Interviewer: The target is a response regulatory domain-containing protein from Alphaproteobacteria.

Target sequence: MPLSGKRILVVEDEPIIAFALEDMLLEDGADVVAVGSLEEGLDQAEAGVFDFAILDINLHGEKSYPIAFRLGSKGVRFVFASGYGDAEHPEELAHVTTLTKPYVLADIRNIAVGG

Starting minibinder: SYAERVLEEARRLQRDALKAFLEGDYEESARIFEEIYRKLEAALARNAGDPALAAYLRRSLRVNQFKIDYVRGKL

Backbone model:
């Protein structure tokens, strides 16, 4: 399975999107932790060990950037996910790949496996 | 195999249903999730003699029903 042995953090506040993404990743063999809030995402970024993370930009009206900074400080690779029209990032994060929802599994595989 | 084709098509349809949901077209999203449900039901009926696959398909049906209920709750 393409993602076997990968631990992936998913931070997504819309349950149906999170469920769909988790199902896709689990079918590829990933170990997935999915959380739905900024607070939960920060707790996971601080305490958890992950190979890769997928971060929704907006979490109940709050930006996920604090999670991104914490993961970056730990050397964890991550991408942002956005709905249509979410394009602006802090300059420190301008280089981070942003995926457009809904997720395409092939795009996630390429990023999660590659460096 | 038949089951692999059904599951691959279900994933494609799920992307379409989620796109409709993200665009606010909850009626279309629900209709697509209901189509996924029907395909999974048919697959289960054809594979009831394979305990592992049948268990997977039953779980998939339960998850898909939640998605239908969730999306229809938006209407």
């Amino acid at each position: 399975m393409p993602l076997s042995g990968k631990r992936i953090l998913v931070v997504e506040d819309e349950p149906i999107i999170a469920f769909a993404l988790e199902d896709m990743l689990l079918e590829d063999g990933a170990d997935v932790v999915a959380v739905g809030s900024l607070e939960e995402g920060l707790d996971q970024a601080e305490a958890g060990v992950f190979d890769f993370a997928i971060l929704d930009i907006n979490l109940h009206g709050e930006k996920s950037y604090p999670i991104a900074f914490r993961l970056g400080s730990k050397g964890v690779r991550f991408v942002f996910a956005s709905g249509y029209g979410d394009a602006e990032h802090p300059e420190e994060l301008a280089h981070v790949t942003t995926l457009t929802k809904p997720y395409v599994l092939a795009d996630i595989r390429n990023i999660a496996v590659g460096g | 195999s038949y089951a692999e084709r059904v599951l691959e098509e279900a994933r494609r349809l799920q992307r379409d249903a989620l796109k409709a949901f993200l665009e606010g077209d909850y009626e279309e999203s629900a209709r697509i999730f209901e189509e996924i449900y029907r395909k999974l039901e048919a697959a289960l009926a054809r594979n009831a003699g394979d305990p592992a696959l049948a268990a997977y398909l039953r779980r998939s049906l339960r998850v898909n029903q939640f998605k239908i209920d969730y999306v229809r709750g938006k209407l």

Designer: All structures and binding outcomes here are computed predictions rather than measurements.

Interviewer: The first round changes the binder with Gln14→Asn + Tyr56→Lys. The old residues graze the target's Ala20 and Glu27, respectively. True or false: the variant and the start bind about equally?

Designer: False; the variant is predicted to bind worse, so the start stays. Its placement on the target is uncertain, so contacts cannot explain the loss, and neither change can be singled out.

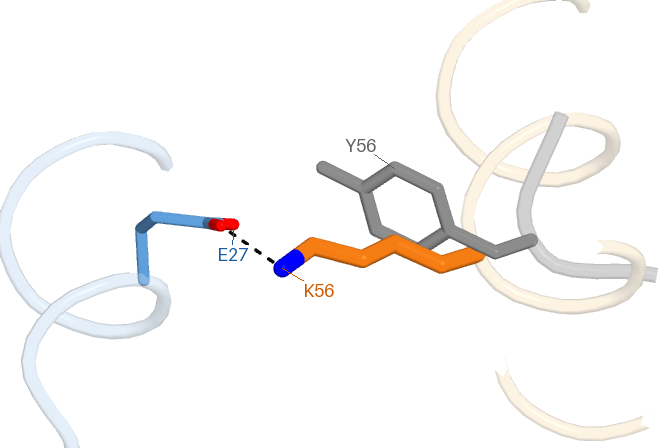
Tyr56→Lys beside target Glu27, with the old side chain gray, the new one orange and the target blue. In every panel, a dashed line is a polar contact in that particular model; the discussion ignores those that don't recur across predictions.

Interviewer: The binder's Arg15, on helix 1, just brushes the target loop at Pro102, Tyr103 and Val104. Is Arg15→Tyr an upgrade or a downgrade?

Designer: A predicted upgrade, and it becomes the best design so far. Tyr15 rests against target Pro102 and Val104. A broad aromatic ring probably suits these nonpolar side chains better than a flexible, charged arginine does.

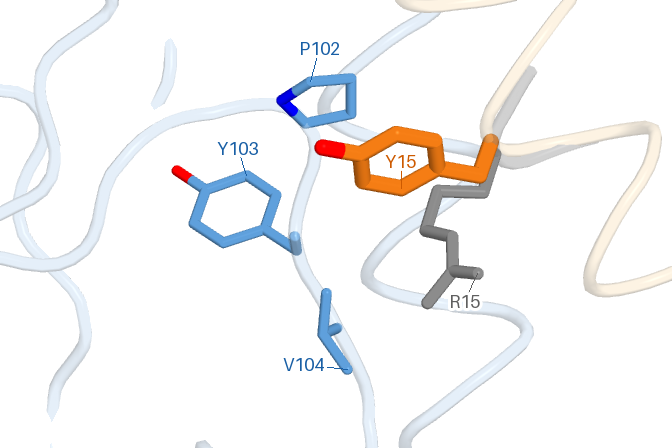
Arg15→Tyr beside target Pro102, Tyr103 and Val104.

Interviewer: Tyr15→Ile replaces that ring on target Pro102 and Val104. Is binding diminished?

Designer: Yes, predicted binding is diminished, so tyrosine stays. Isoleucine only skims target Pro102. Being nonpolar seems insufficient here, as the shorter, branched side chain covers less of the loop.

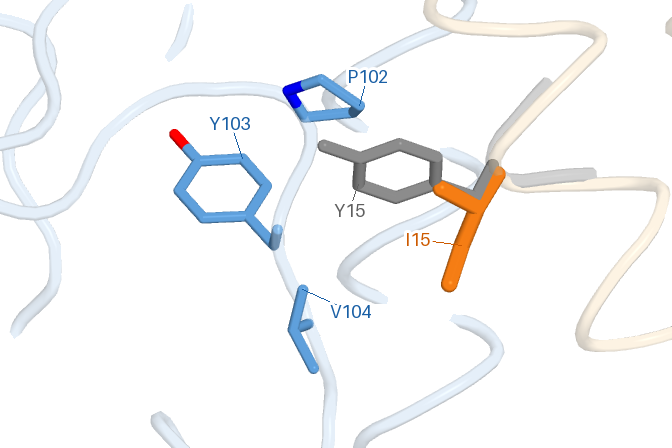
Tyr15→Ile with target Pro102, Tyr103 and Val104.

Interviewer: The binder's Ser60, on helix 3, has no consistent target contact. Up, down or flat: how does Ser60→Arg affect binding?

Designer: Far up in the prediction, and the change is kept. Arg60 forms salt bridges with Asp23 and Glu27 on a target helix. The binder's Arg59 also gains a bridge to Glu27, while its Val63 and Lys67 settle against target Phe19. The long, positive side chain reaches an acidic patch that serine cannot, and likely steadies helix 3 against the target.

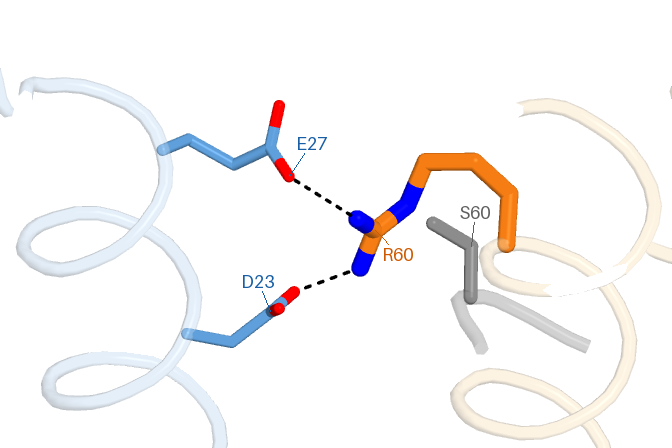
Ser60→Arg with target Asp23 and Glu27.

Interviewer: The binder's Lys19 lies against target Pro102, and its Phe21 against target Glu14 and Ile16. My colleague thinks Lys19→Leu + Phe21→Met binds more poorly. Is that so?

Designer: Yes, it is predicted to bind far more poorly, and both changes are dropped. The binder sits differently, with Leu19 making no lasting contact and Met21 meeting target Ile16 and Phe19. Losing either original side chain could account for the shift.

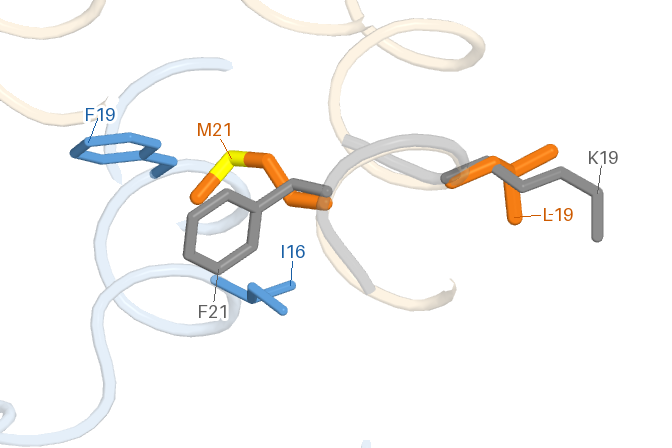
Lys19→Leu + Phe21→Met near target Ile16 and Phe19, with the old binder overlaid on the new pose.

Interviewer: Next is Arg11→Glu + Gln14→Asn. The binder's Arg11 has no stable contact, and its Gln14 lightly touches target Ala20 and Met24. True or false: binding stays about equal?

Designer: False; predicted binding improves, and both changes carry forward. Neither new residue holds a contact with the target, so the contacts don't explain the gain, and neither change can take the credit alone.

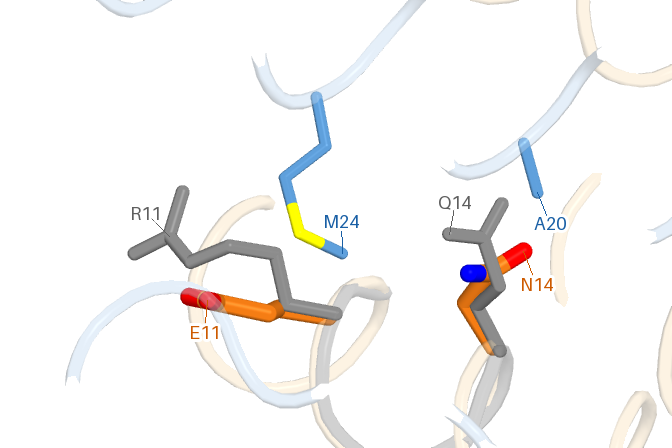
Arg11→Glu + Gln14→Asn with target Ala20 and Met24.

Interviewer: On this updated binder, Tyr15 still rests on target Pro102 and Val104. Is Tyr15→Ile an upgrade or a downgrade now?

Designer: A large predicted downgrade, so tyrosine remains. Ile15 makes only glancing contact with those two residues, again suggesting that the ring's reach matters.

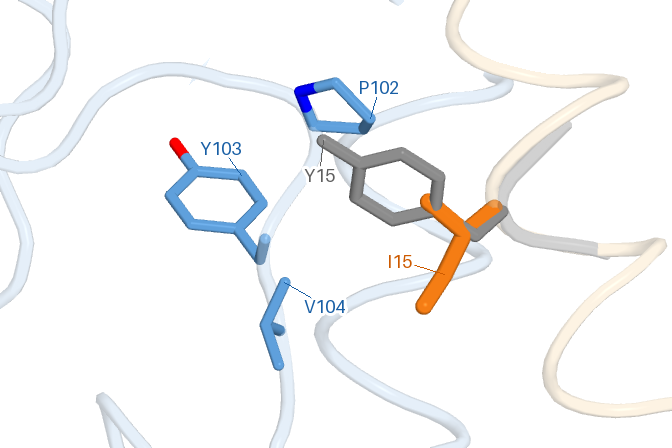
Tyr15→Ile in the updated binder, beside target Pro102, Tyr103 and Val104.

Interviewer: Phe33 reaches from the binder's helix 2 to target Ile16. Does Phe33→Leu diminish binding?

Designer: Yes, modelled binding falls, and Phe33 is retained. Leucine has no consistent contact with the target. It is probably too short to complete the nonpolar pocket around target Ile16.

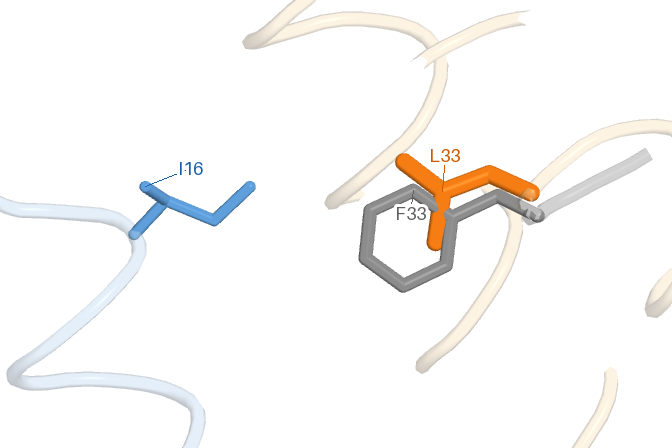
Phe33→Leu beside target Ile16.

Interviewer: The binder's Tyr56 now lies against target Glu27 and hydrogen-bonds to it. Up, down or flat for Tyr56→Ser?

Designer: Predicted binding goes sharply down, so the change is discarded. Serine loses the contact, and two salt bridges also disappear: binder Arg59 to target Glu27, and binder Arg60 to target Asp23. Tyrosine may help organize this whole charged cluster.

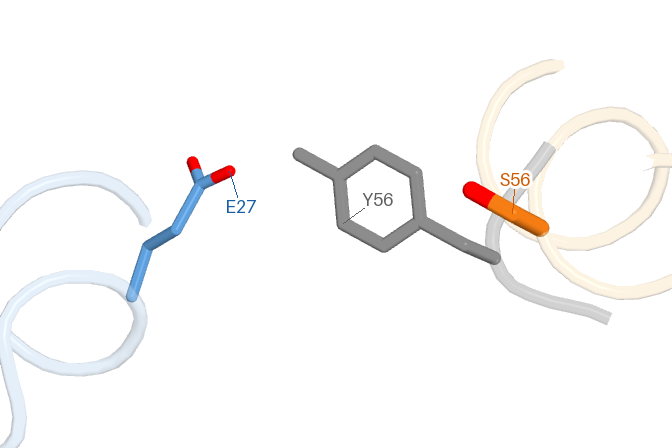
Tyr56→Ser beside target Glu27.

Interviewer: The binder's Lys67 leans on target Ile16 and Phe19. My colleague expects Lys67→Leu to bind more poorly than the best design so far. What is your view?

Designer: The prediction agrees with your colleague, and lysine stays. Leucine meets the same two residues, but the binder's Tyr70 loses its packing against target Glu14. The cost may therefore be indirect, through a disturbed neighbor.

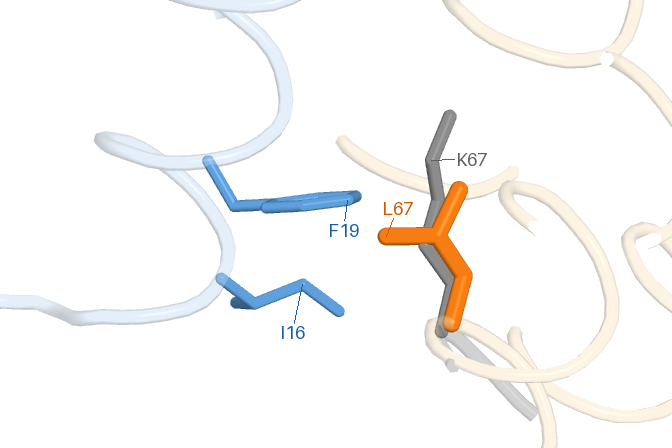
Lys67→Leu with target Ile16 and Phe19.

Interviewer: Pro51, in the binder's helix 3, makes no regular target contact. True or false: Pro51→Glu leaves binding about equal?

Designer: True, predicted binding is about the same, and the best design so far keeps proline. Glutamate doesn't engage the target either, which is probably why the swap matters so little.

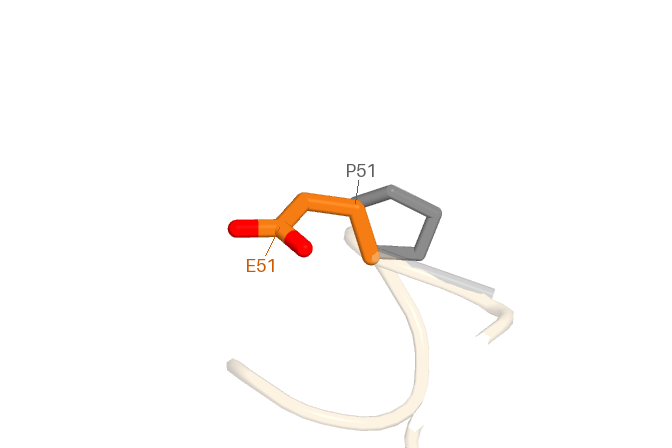
Pro51→Glu, with no target residue near enough to draw.

Interviewer: Tyr56→Phe removes the hydroxyl from the binder ring that rests on and hydrogen-bonds to target Glu27. Upgrade or downgrade?

Designer: A computed downgrade, so Tyr56 stays. Phenylalanine cannot make that hydrogen bond and only grazes Glu27. Since serine costs more, both the ring and the hydroxyl at its tip appear to contribute.

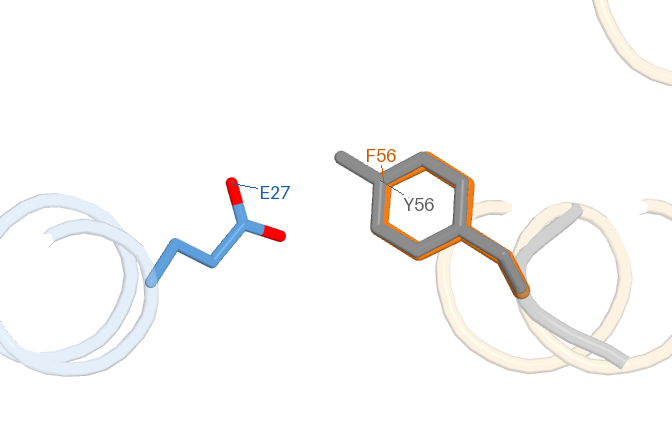
Tyr56→Phe beside target Glu27.

Interviewer: Tyr15→Asn puts a small amide where the binder's ring covers target Pro102 and Val104. Is binding diminished?

Designer: Yes, greatly in the prediction, and the change is rejected. Asn15 merely brushes target Pro102 and Tyr103, and the binder's Leu18 loses contact with target Ala20. A short polar side chain seems a poor match for this nonpolar surface.

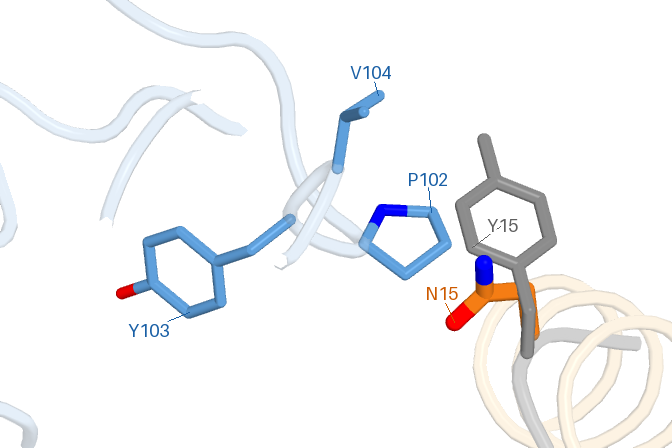
Tyr15→Asn with target Pro102, Tyr103 and Val104.

Interviewer: The binder's Leu22 nestles among target Ile17, Lys101 and Pro102. Does Leu22→Tyr send binding up, down or leave it flat?

Designer: Modelled binding goes far down, so leucine remains. Tyr22 contacts target Gly83 and Lys101 and hydrogen-bonds to the Gly83 backbone, but leaves Ile17 and Pro102. The binder's Leu18 also loses target Ile16 and Ile17. The ring is probably too bulky, and one new hydrogen bond seems not to repay the lost packing.

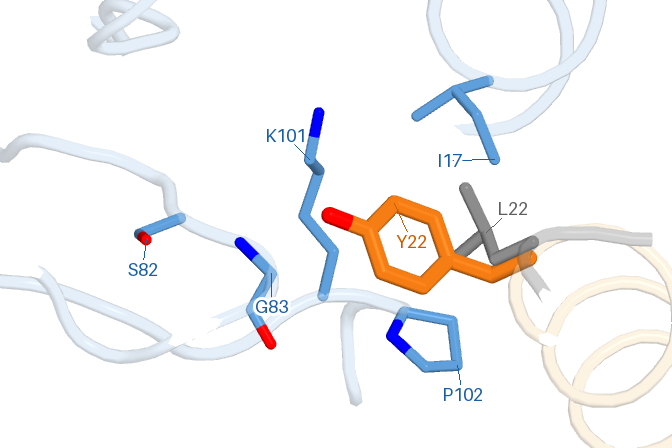
Leu22→Tyr among target Ile17, Ser82, Gly83, Lys101 and Pro102.

Interviewer: The binder's Phe21 sits on target Glu14 and Ile16, and its Val63 on target Phe19. Is my colleague right to suspect that Phe21→Val + Val63→Ala binds more poorly?

Designer: Yes, it is expected to bind much more poorly, and neither change is kept. No reliable pose emerges, so the new contacts are unknown. Shrinking both side chains plausibly removes needed nonpolar surface, but their effects cannot be separated.

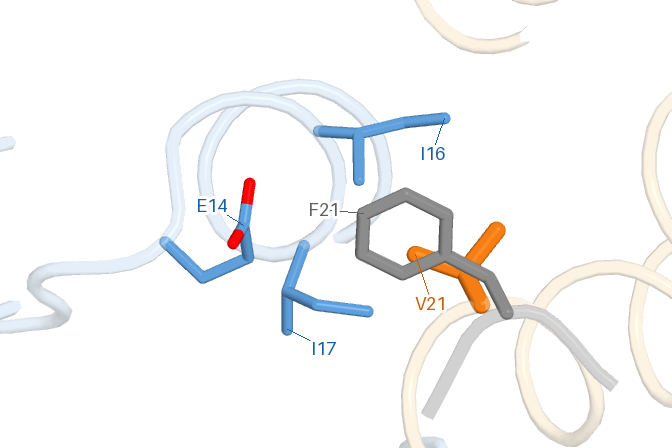
Phe21→Val near target Glu14, Ile16 and Ile17, with the variant overlaid on the earlier design's pose.

Interviewer: The binder's Leu18 contacts target Ile16, Ile17, Ala20 and Pro102, while its Lys67 contacts Ile16 and Phe19. True or false: Leu18→Asp + Lys67→Ala binds about as well as the best design so far?

Designer: False; predicted binding is far worse, and the pair is set aside. The binder shifts, with Asp18 against target Pro15 and Ala67 scarcely reaching target Ile16. Placing a charge in a nonpolar patch is likely costly, though trimming Lys67 may contribute too.

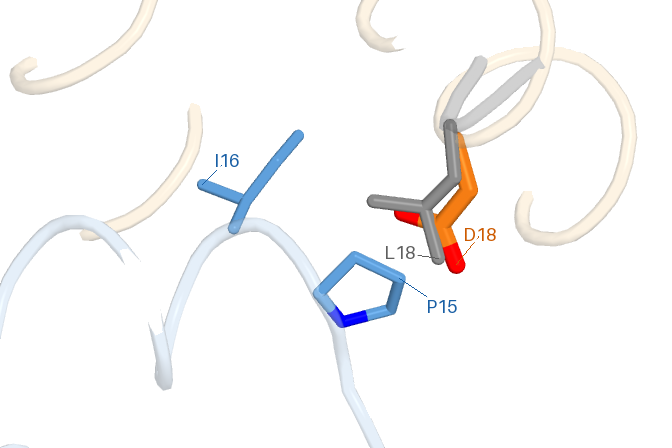
Leu18→Asp near target Pro15 and Ile16, with the old binder overlaid on the new pose.

Interviewer: Tyr15→Val + Val63→Tyr takes the binder's ring off target Pro102 and Val104 and adds one where valine meets target Phe19. Upgrade or downgrade?

Designer: A steep predicted downgrade, so neither carries forward. Val15 only skims target Pro102 and Tyr103. Tyr63 lies against target Phe19 and Asp23, but the binder's Arg60 loses its bridge to target Glu27. Both an uncovered loop and crowding near the acidic patch could be responsible.

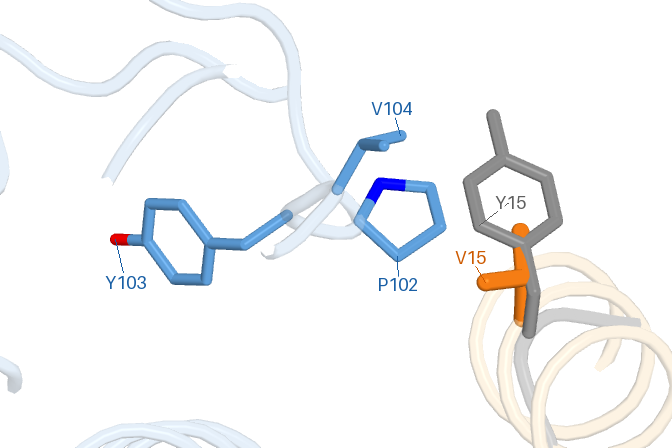
Tyr15→Val with target Pro102, Tyr103 and Val104.

Interviewer: Which design comes out best overall?

Designer: The one carrying Arg11→Glu + Gln14→Asn + Arg15→Tyr + Ser60→Arg. It is predicted to bind far better than the start, with a confidently modelled interface.

Final sequence: SYAERVLEEAERLNYDALKAFLEGDYEESARIFEEIYRKLEAALARNAGDPALAAYLRRRLRVNQFKIDYVRGKL

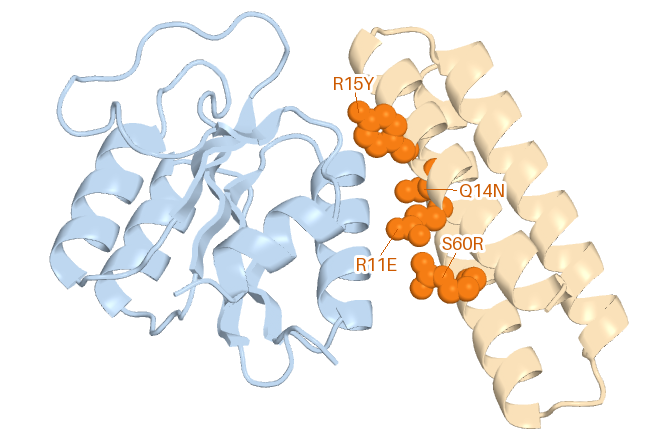
The final complex, with the target pale blue, the binder pale orange and side chains that differ from the start as orange spheres.

Interviewer: What does this target want from a binder?

Designer: The predictions favor a closely fitted nonpolar center. The binder's Leu18, Phe21, Leu22 and Phe33 gather around target Ile16 and Ile17, while its Tyr15 and Lys19 cover the target's Pro102 loop. Along helix 3, the binder's Val63, Phe66 and Lys67 meet target Phe19, and its Tyr70 hydrogen-bonds to target Glu14, though Phe66 and Tyr70 are never varied.

Opposite the target's acidic Asp23 and Glu27, they favor a long, positive arginine at binder position 60, supported by Arg59 and a hydrogen-bonding tyrosine at 56.

They disfavor smaller side chains at binder positions 15, 33 and 56, a bulky ring at 22, and leucine at 67. Paired changes also caution, less directly, against a charge at 18 or losing the ring at 21.